Scientist: The site on this target is awkward. Strands carry acidic side chains close to greasy ones, with a few tyrosines, histidines and a lysine around them. A binder has to answer the negative charge without giving up nonpolar contact. The target is a DUF2283 domain-containing protein from the DPANN group, perhaps just one domain of it, and the binder is a nanobody. Here are the sequences, each numbered straight along its chain.

Target: MKTKNLIYNGIGKGVWNYDLKHDILLLKVKNLLYEKSVDIDDYTIHFDPGGLTMGLEIEDASKVLDVSKEALRQISFFRYDILIKGGRIQIKILLLTKSRNKELKLQQDIERVLEQEQTALEVSCSTK

Starting nanobody: EVQLVESGGGLVQAGGSLRLSCVASGINIESHRMAWYRQPPGNERDWVATIVGSFTYYADSVKGRFTVSRDNAKNTLYLQMNSLEPEDTATYYCWDKKNDIWGQGTLVTVSS

Here is the predicted structure of the unmutated complex.
């Protein structure tokens, strides 16, 4: 079996769901199948059978994103970008939300080293 | 002191249903990522389903037939198994990711 060295660049139409009671934010690609997950810190990345990211889940979301839970109920736009390359993963998150009639822009950018050989990929998801 | 105890396994004919329970003690599992795994006789442990908050995830082999849920008042995780097949025969375990603890397992046998 030959190993793929392909960087896949795809943008899926995103939907989001915020579990206020448990403070969990799920950002996902509409209508993709779930196969498995990988945990990195407070982030869980969900993958489809083809190896594409289909979701990004954040536990303790208000704490991790440093924002009120009410703002997380008012998201007007999100985008995430996930890049896996050279044994590293980069996750970039952009959220636009409204609180008290004011638009807030929230950004997160994390990078971690992966333990195992990984297929290279680059995937984006946004509400567009 | 922290413990997960599965129950509800037994012998059932193909096409039947069973409901498994996993009672947690010594911890509150309300916000925890919890999962069911199963180990068929002579095989490795396979992932079945995961629940965290209001979100649930399932292995392809059980989608549409199994439902994971949680009763927070009883601190109990459930697995409702419908349309059981002989291939579902296994010892079923619950797992709490946060504490990395497993229950002892409950045996499900599906006869043809």
């Amino acid at each position: 079996m030959k190993t793929k060295n392909l960087i896949y660049n795809g943008i899926g139409k995103g939907v989001w769901n915020y579990d206020l009671k448990h403070d969990i934010l799920l950002l996902k690609v509409k209508n993709l199948l779930y196969e498995k997950s990988v945990d990195i810190d407070d982030y869980t990345i969900h993958f489809d059978p083809g190896g594409l990211t289909m979701g990004l889940e954040i536990e303790d979301a208000s704490k991790v994103l440093d924002v009120s839970k009410e703002a997380l109920r008012q998201i007007s736009f999100f985008r995430y970008d996930i890049l896996i390359k050279g044994g590293r993963i980069q996750i970039k998150i952009l959220l636009l939300t409204k609180s008290r009639n004011k638009e807030l822009k929230l950004q997160q950018d994390i990078e971690r080293v992966l333990e195992q050989e990984q297929t290279a990929l680059e995937v984006s998801c946004s509400t567009k | 002191e922290v413990q997960l105890v599965e129950s509800g396994g037994g012998l059932v004919q193909a096409g039947g249903s069973l409901r498994l329970s996993c009672v947690a003690s010594g911890i509150n599992i309300e916000s925890h990522r919890m999962a069911w795994y199963r180990q068929p006789p002579g095989n490795e442990r396979d992932w079945v389903a995961t629940i965290v908050g209001s979100f649930t995830y399932y292995a392809d082999s059980v989608k549409g037939r199994f439902t994971v849920s949680r009763d927070n008042a009883k601190n109990t995780l459930y697995l409702q198994m419908n349309s059981l097949e002989p291939e579902d025969t296994a010892t079923y375990y619950c797992w709490d990711k946060k504490n990395d603890i497993w229950g002892q397992g409950t045996l499900v046998t599906v006869s043809s």

Colleague: One caution first: the complexes are computer models, and so are the verdicts on binding, which are read from those models and not from any experiment. On the target, the acids are mainly Asp19, Asp39, Glu57 and Glu59, and Ile24 and Leu26 form the greasy part. In the starting model, the binder's Arg33 and Lys97 face acids, Glu30 pairs with the target's Lys21, and the second CDR loop, residues 52 to 57, lies across the strands.

Scientist: Start in that loop with Phe55Tyr. Phe55 packs against the target's Asn17, Asp19, Ile24 and Leu26. Is the mutation expected to increase the affinity of the binder for the target?

Colleague: Yes, a plain increase is predicted, so Tyr55 joins the parent sequence. The ring keeps all four packing contacts, and the side chain adds hydrogen bonds to Asn17, both to its side chain and to its backbone. The likely reason is that the added hydroxyl finds polar partners while the aromatic surface stays in use.

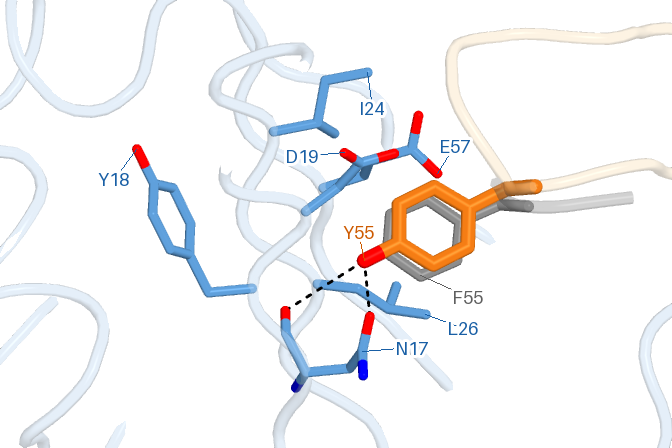
Close-up of Phe55Tyr, with the old side chain in gray, the new one in orange and target residues including Asn17, Asp19, Ile24 and Leu26 in blue. These views use one predicted model apiece and draw its polar contacts as dashes; only those that persist from model to model count as bonds in the text.

Scientist: Next is Lys98Arg, in the third CDR loop. Lys98 has no steady contact with the target. Should this one go into the affinity-maturation round?

Colleague: Optional; predicted binding is about the same, and the parent sequence stays as it is. Arg98 finds no steady contact either. One positive side chain replaces another away from the target, so little change is unsurprising.

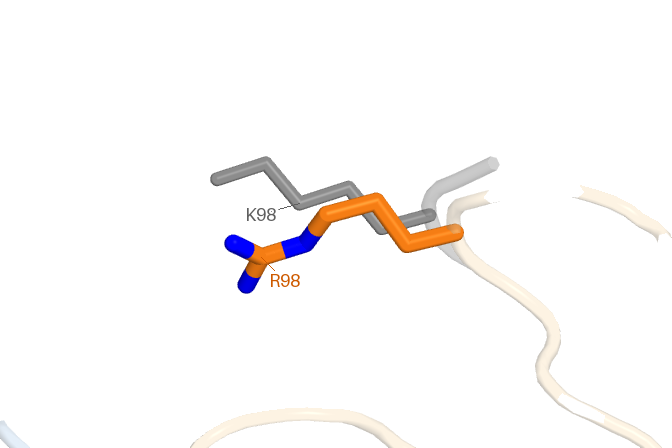
Close-up of Lys98Arg, where no target residue is close enough to be drawn.

Scientist: Back to position 55, now with Tyr55Arg. Tyr55 packs on Asn17, Asp19, Ile24 and Leu26 and hydrogen-bonds to Asn17. What does arginine do to the interaction with the target?

Colleague: It loosens it, according to the model; the design ranks worse and is dropped. Arg55 keeps a hydrogen bond to Asn17 and gains a salt bridge with Glu57, but of the packing only Leu26 remains. Nearby, the binder's Ser54 loses its hydrogen bonds to Asp19. A new salt bridge apparently doesn't repay the lost aromatic contact.

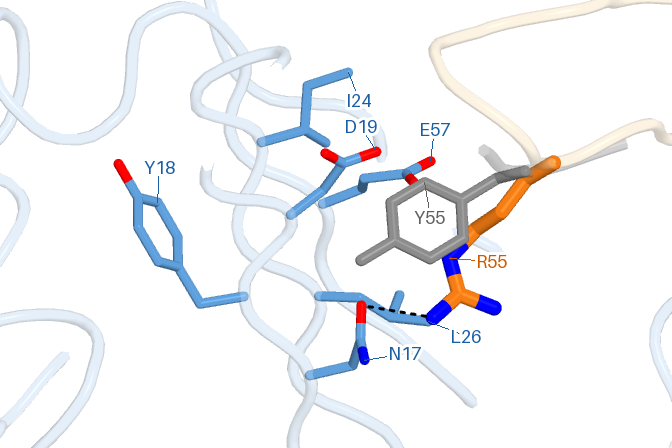
Close-up of Tyr55Arg, with target residues including Asn17, Ile24, Leu26 and Glu57 drawn.

Scientist: Now the first CDR loop, and Arg33Tyr. In the parent sequence, Arg33 makes salt bridges with Asp39, Glu57 and Glu59, and it hydrogen-bonds to and packs on Thr44. Is tyrosine expected to raise the affinity?

Colleague: No; a large decrease is predicted, and Arg33 stays. The model no longer settles on a placement worth trusting, so there are no new contacts to read. Tyrosine is neutral, which probably leaves the three acids without their positive partner.

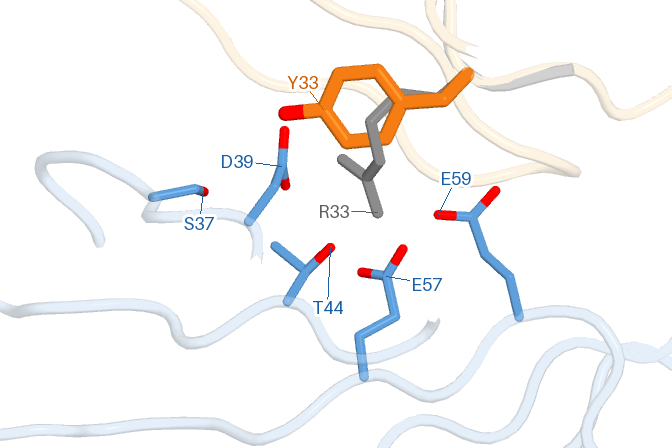
Close-up of Arg33Tyr, the variant laid onto the earlier design's pose, with Asp39, Thr44, Glu57 and Glu59 among the target residues drawn.

Scientist: Then Arg33His, replacing the same salt bridges and Thr44 contacts. Should it go into the maturation round?

Colleague: No; it seems to undermine binding, again by a wide margin in the prediction, so the parent sequence is unchanged. No reliable pose comes back. Histidine is shorter than arginine and at most partly charged near neutral pH, so it is probably a weak substitute here.

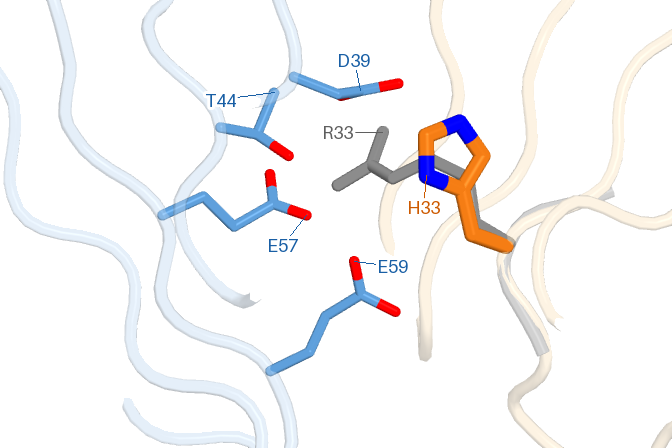
Close-up of Arg33His, the variant laid onto the earlier design's pose, with Asp39, Thr44, Glu57 and Glu59 drawn.

Scientist: Consider Tyr55Gly, which takes away the side chain that packs on Asn17, Asp19, Ile24 and Leu26 and hydrogen-bonds to Asn17. What happens to the interaction?

Colleague: It is predicted to loosen severely, and Tyr55 is kept. The modelled complex loses its definition, so nothing can be said about replacement contacts. Glycine has no side chain to cover the nonpolar patch or reach Asn17, which probably accounts for much of the drop.

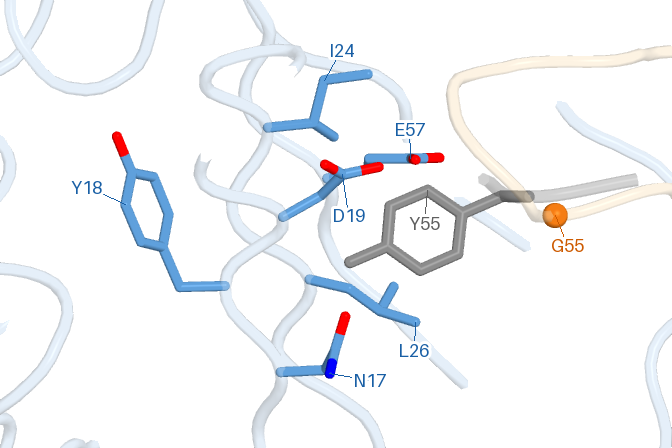
Close-up of Tyr55Gly, with target residues including Asn17, Asp19, Ile24 and Leu26 drawn.

Scientist: Tyr57Phe is a subtler change. Tyr57 packs on the target's Tyr34 and His46 and hydrogen-bonds to His46 and Glu57. Is an increase in affinity expected?

Colleague: No; the prediction is a large decrease, and the parent sequence keeps Tyr57. The model gives no dependable pose, so the fate of the packing is unclear. Only the hydroxyl is gone, which suggests that the hydrogen bonding matters.

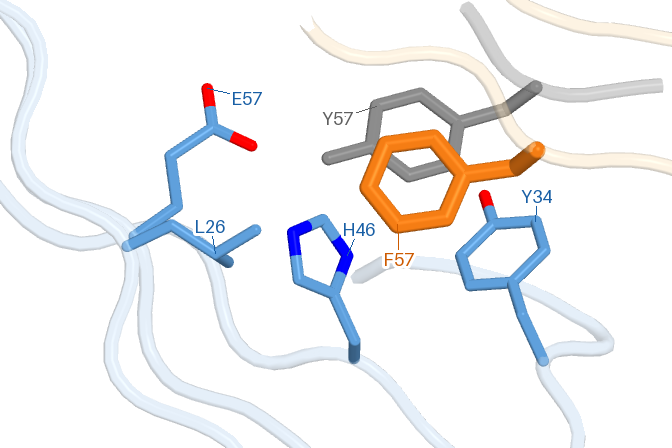
Close-up of Tyr57Phe, with target residues Leu26, Tyr34, His46 and Glu57 drawn.

Scientist: At position 33 again, Arg33Leu swaps the arginine that meets Asp39, Glu57, Glu59 and Thr44 for a greasy side chain. Is it one for the maturation round?

Colleague: No; it appears to undermine binding badly, by prediction, and it isn't carried forward. The binder has no confidently modelled position. A nonpolar side chain can't balance the acids, so this is a poor chemical match.

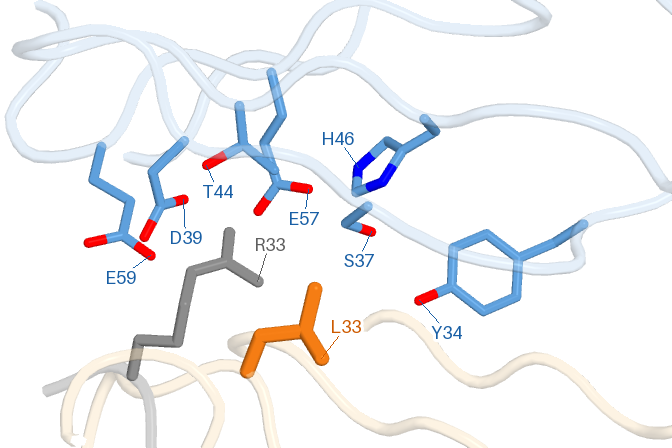
Close-up of Arg33Leu, with target residues including Asp39, Thr44, Glu57 and Glu59 drawn.

Scientist: And Arg33Trp, which offers a large aromatic surface in place of those same charged and polar contacts? Say what it does to the interaction.

Colleague: It loosens it, with another very large predicted loss, so Arg33 remains. Here too the pose can't be trusted. Sheer size doesn't seem to make up for the missing positive charge.

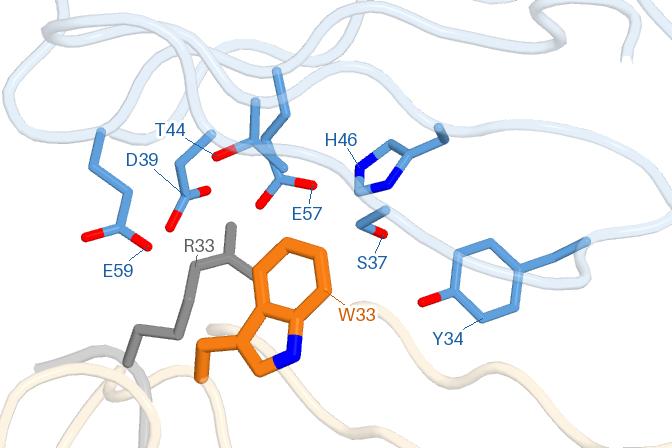
Close-up of Arg33Trp, with target residues including Asp39, Thr44, His46, Glu57 and Glu59 drawn.

Scientist: Move to the start of the second loop with Val52Tyr. Val52 packs on Ile24 and Glu59. Is tyrosine expected to increase the affinity?

Colleague: No; a decrease is expected from the model, plain but not drastic, and Val52 stays. Tyr52 still packs on Ile24 and hydrogen-bonds to Glu59. Elsewhere, though, Arg33 loses its packing on Thr44 and its salt bridge with Glu59, and Lys97 stops packing on Asp39. The larger side chain may be disturbing its neighbors.

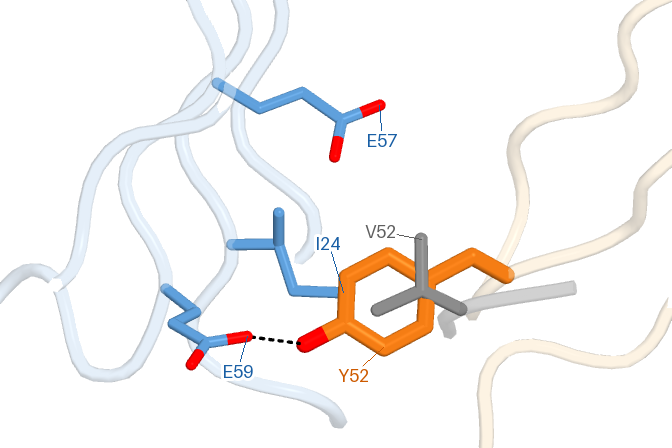
Close-up of Val52Tyr, with target residues Ile24, Glu57 and Glu59 drawn.

Scientist: Arg33Ala cuts the arginine side chain down to a methyl group, removing what touches Asp39, Glu57, Glu59 and Thr44. Should it go forward?

Colleague: No; binding seems strongly undermined in the prediction, and the parent sequence doesn't change. There is no well-defined complex to inspect. Alanine brings neither charge nor reach, so the acids are probably left unanswered.

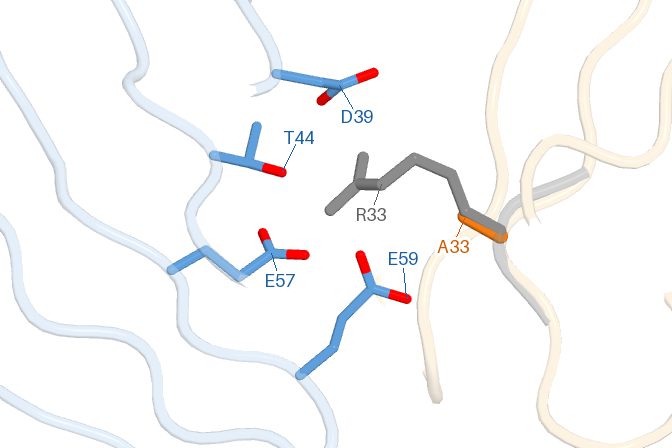
Close-up of Arg33Ala, the variant laid onto the earlier design's pose, with Asp39, Thr44, Glu57 and Glu59 drawn.

Scientist: Val52Ser puts a small polar side chain where valine packs on Ile24 and Glu59. What does it do to the interaction with the target?

Colleague: It tightens it, by prediction. The design ranks better, so Ser52 joins Tyr55 in the parent sequence. Ser52 hydrogen-bonds to Glu57 and gives up valine's packing. Arg33 loses its hydrogen bond to Thr44 and its salt bridge with Glu59, so the contact list alone doesn't fully explain the gain. A small polar group beside an acid is a reasonable partial explanation.

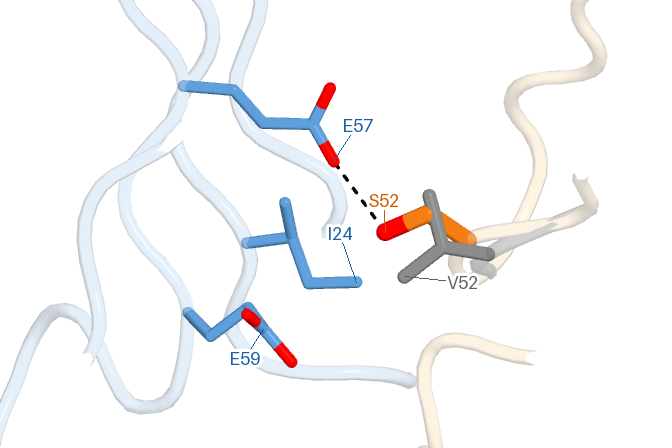
Close-up of Val52Ser, with target residues Ile24, Glu57 and Glu59 drawn.

Scientist: On that parent sequence, try Tyr57Leu. Tyr57 still packs on Tyr34 and His46 and hydrogen-bonds to His46 and Glu57. Is the mutation expected to help affinity?

Colleague: No; a large decrease is predicted, and Tyr57 stays. The model can't place the binder with confidence. Leucine is nonpolar and has no ring, so it can't make the hydrogen bonds and is a poor stand-in for the aromatic packing.

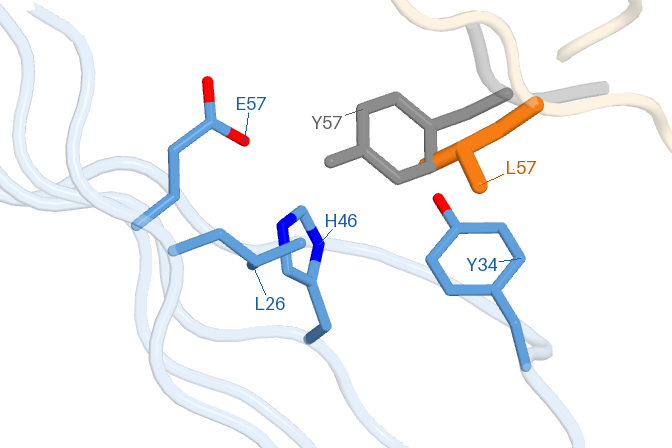
Close-up of Tyr57Leu, with target residues Leu26, Tyr34, His46 and Glu57 drawn.

Scientist: Gly53Ser is next door to Ser52. Gly53 makes only slight contact with Asp19, His22 and Ile24. Does serine belong in the maturation round?

Colleague: No; it seems to undermine binding heavily in the model, so Gly53 is retained. Ser53 does hydrogen-bond to Glu57, but the whole binder shifts. Arg33 loses its salt bridge with Glu57 and its packing on Thr44, and Trp47 comes off Tyr34. Tyr55 now packs on Tyr34 and His46. Even a small side chain may be too much at this spot.

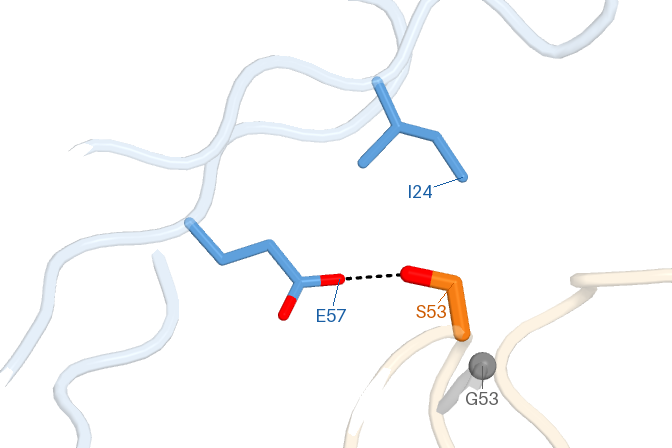
Close-up of Gly53Ser, the old binder laid onto the new pose, with target residues Ile24 and Glu57 drawn.

Scientist: What about Gly53Asn, a larger polar side chain at the same lightly touching position? How does the interaction respond?

Colleague: It is predicted to loosen greatly, and the mutation is set aside. No credible pose emerges, so any contacts made by Asn53 are unknown. The added bulk is again the simplest suspect.

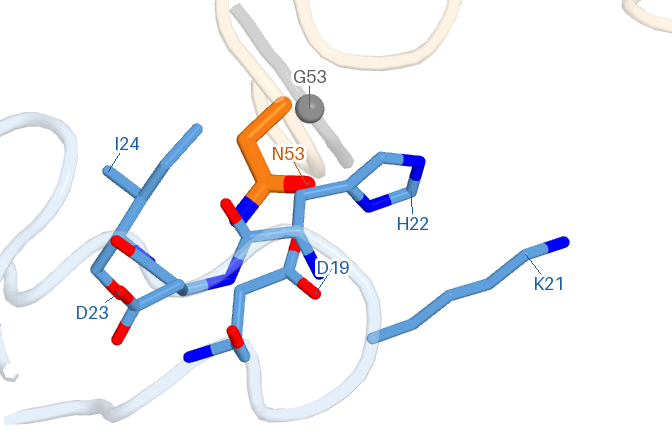
Close-up of Gly53Asn, the variant laid onto the earlier design's pose, with target residues including Asp19, His22 and Ile24 drawn.

Scientist: Tyr55Arg deserves another look now that position 52 is serine. Tyr55 has the same packing on Asn17, Asp19, Ile24 and Leu26, and the same hydrogen bonds to Asn17. Is an increase expected this time?

Colleague: No; the predicted decrease is large, and Tyr55 stays. Arg55 hydrogen-bonds to Asn17 and packs on Leu26, but this time it forms no salt bridge with Glu57. Ser54 loses its hydrogen bonds to Asp19, and Tyr57 loses the one to His46. As before, a charged chain seems a poor replacement for a ring over nonpolar residues.

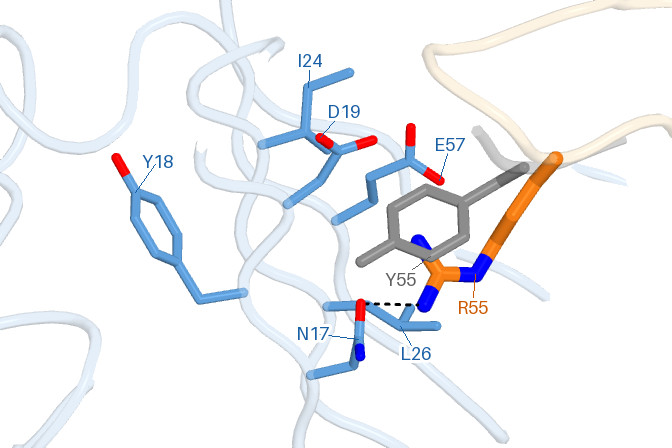
Close-up of Tyr55Arg in the Ser52 background, with target residues including Asn17, Asp19, Ile24 and Leu26 drawn.

Scientist: Ser52Trp goes to the other extreme of size. Ser52 hydrogen-bonds to Glu57. Should tryptophan be taken forward?

Colleague: No; predicted binding is badly undermined, so Ser52 stays. Trp52 packs on Ile24, Thr44, Glu57 and Glu59, which is more contact than serine makes. Yet the hydrogen bond to Glu57 is gone, Arg33 loses its salt bridge with that same acid, and Tyr57 loses its hydrogen bond to His46. Bulk here probably costs more than its packing returns.

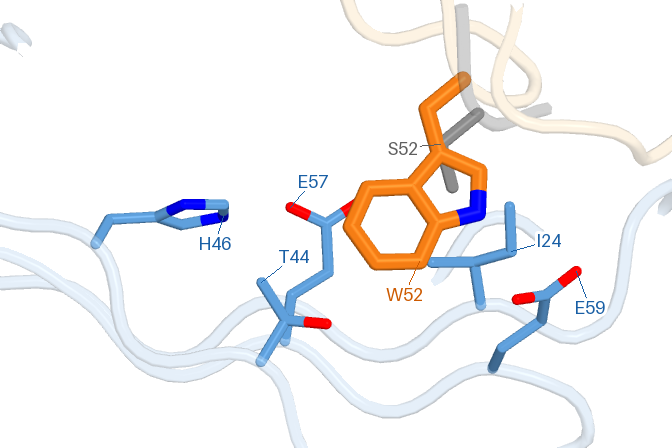
Close-up of Ser52Trp, with target residues Ile24, Thr44, His46, Glu57 and Glu59 drawn.

Scientist: Gly53Asp would put a negative charge where glycine lies lightly against Asp19, His22 and Ile24. What does that do to the interaction?

Colleague: It loosens it, with a large predicted loss, and Gly53 is kept. The pose is too uncertain to yield contacts. Aspartate adds bulk, as serine and asparagine do, and its charge is also unwelcome near the target's Asp19.

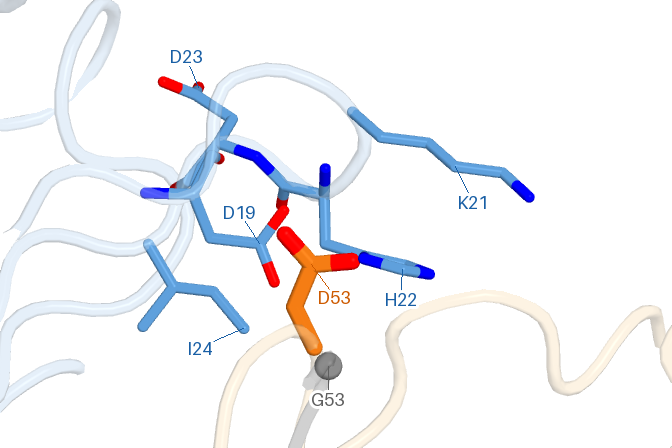
Close-up of Gly53Asp, the variant laid onto the earlier design's pose, with target residues including Asp19, Lys21, His22 and Ile24 drawn.

Scientist: Tyr57Phe can also be repeated with Ser52 in place. Tyr57 packs on Tyr34 and His46 and hydrogen-bonds to His46 and Glu57. Is phenylalanine expected to improve affinity here?

Colleague: No; a large decrease is predicted again, and the parent sequence stands. This time the contacts can be read: Phe57 still packs on Tyr34 and His46, but both hydrogen bonds are missing. That points to the hydroxyl as something the ring alone can't replace.

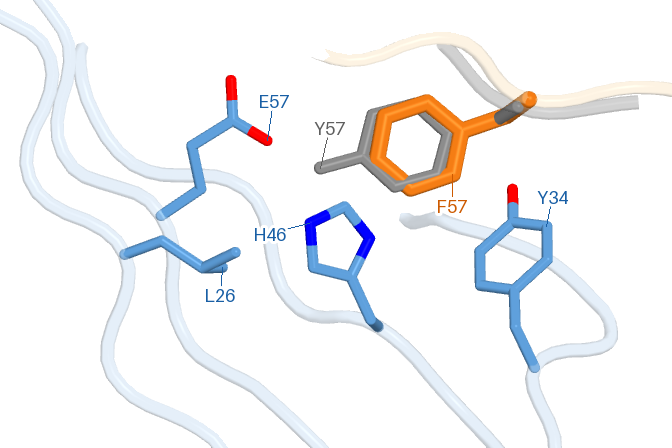
Close-up of Tyr57Phe in the Ser52 background, with target residues Leu26, Tyr34, His46 and Glu57 drawn.

Scientist: Which sequence comes out best overall?

Colleague: The one with Phe55Tyr and Val52Ser together. It is predicted to bind far better than the starting nanobody, though confidence in its modelled interface is only moderate.

Best design: EVQLVESGGGLVQAGGSLRLSCVASGINIESHRMAWYRQPPGNERDWVATISGSYTYYADSVKGRFTVSRDNAKNTLYLQMNSLEPEDTATYYCWDKKNDIWGQGTLVTVSS

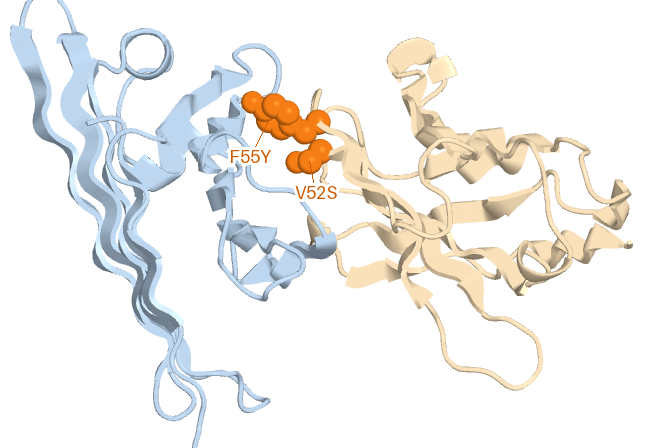
The whole final complex, with the target in pale blue, the binder in pale orange and the side chains that differ from the start shown as orange spheres.

Scientist: So what does this target want from a binder?

Colleague: The predictions favor a positive charge at position 33, facing Asp39 and Glu57. Tyrosine, histidine, leucine, tryptophan and alanine all fail there by a wide margin. Lysine is untested, so the need for arginine itself remains open.

Positions 55 and 57 favor tyrosine, which combines a ring with a hydroxyl. At 55, the ring covers Ile24 and Leu26 while the side chain hydrogen-bonds to Asn17; phenylalanine is usable but weaker, and arginine and glycine are worse. At 57, losing the hydroxyl alone is predicted to be very costly, and leucine does no better.

Position 52 favors something small and polar near Glu57. Serine beats valine, while tyrosine and tryptophan lose ground despite making contacts of their own. Position 53 is best left as glycine, since serine, asparagine and aspartate are all predicted to do serious harm. Position 98 looks tolerant, at least of a swap between lysine and arginine.

Other contacts in the final model are plausible but untested by mutation: Glu30 with Lys21, Ser54 with Asp19, Trp47 with Tyr34, and Lys97 with Asp39 and Glu59. They are reasonable to preserve, with less certainty about their worth.

What to avoid is trading the positive charge at 33 for neutral bulk, trading the tyrosines for side chains that only pack or only carry charge, and crowding positions 52 and 53. A new contact isn't enough by itself: several losing designs gain one while their neighbors let go.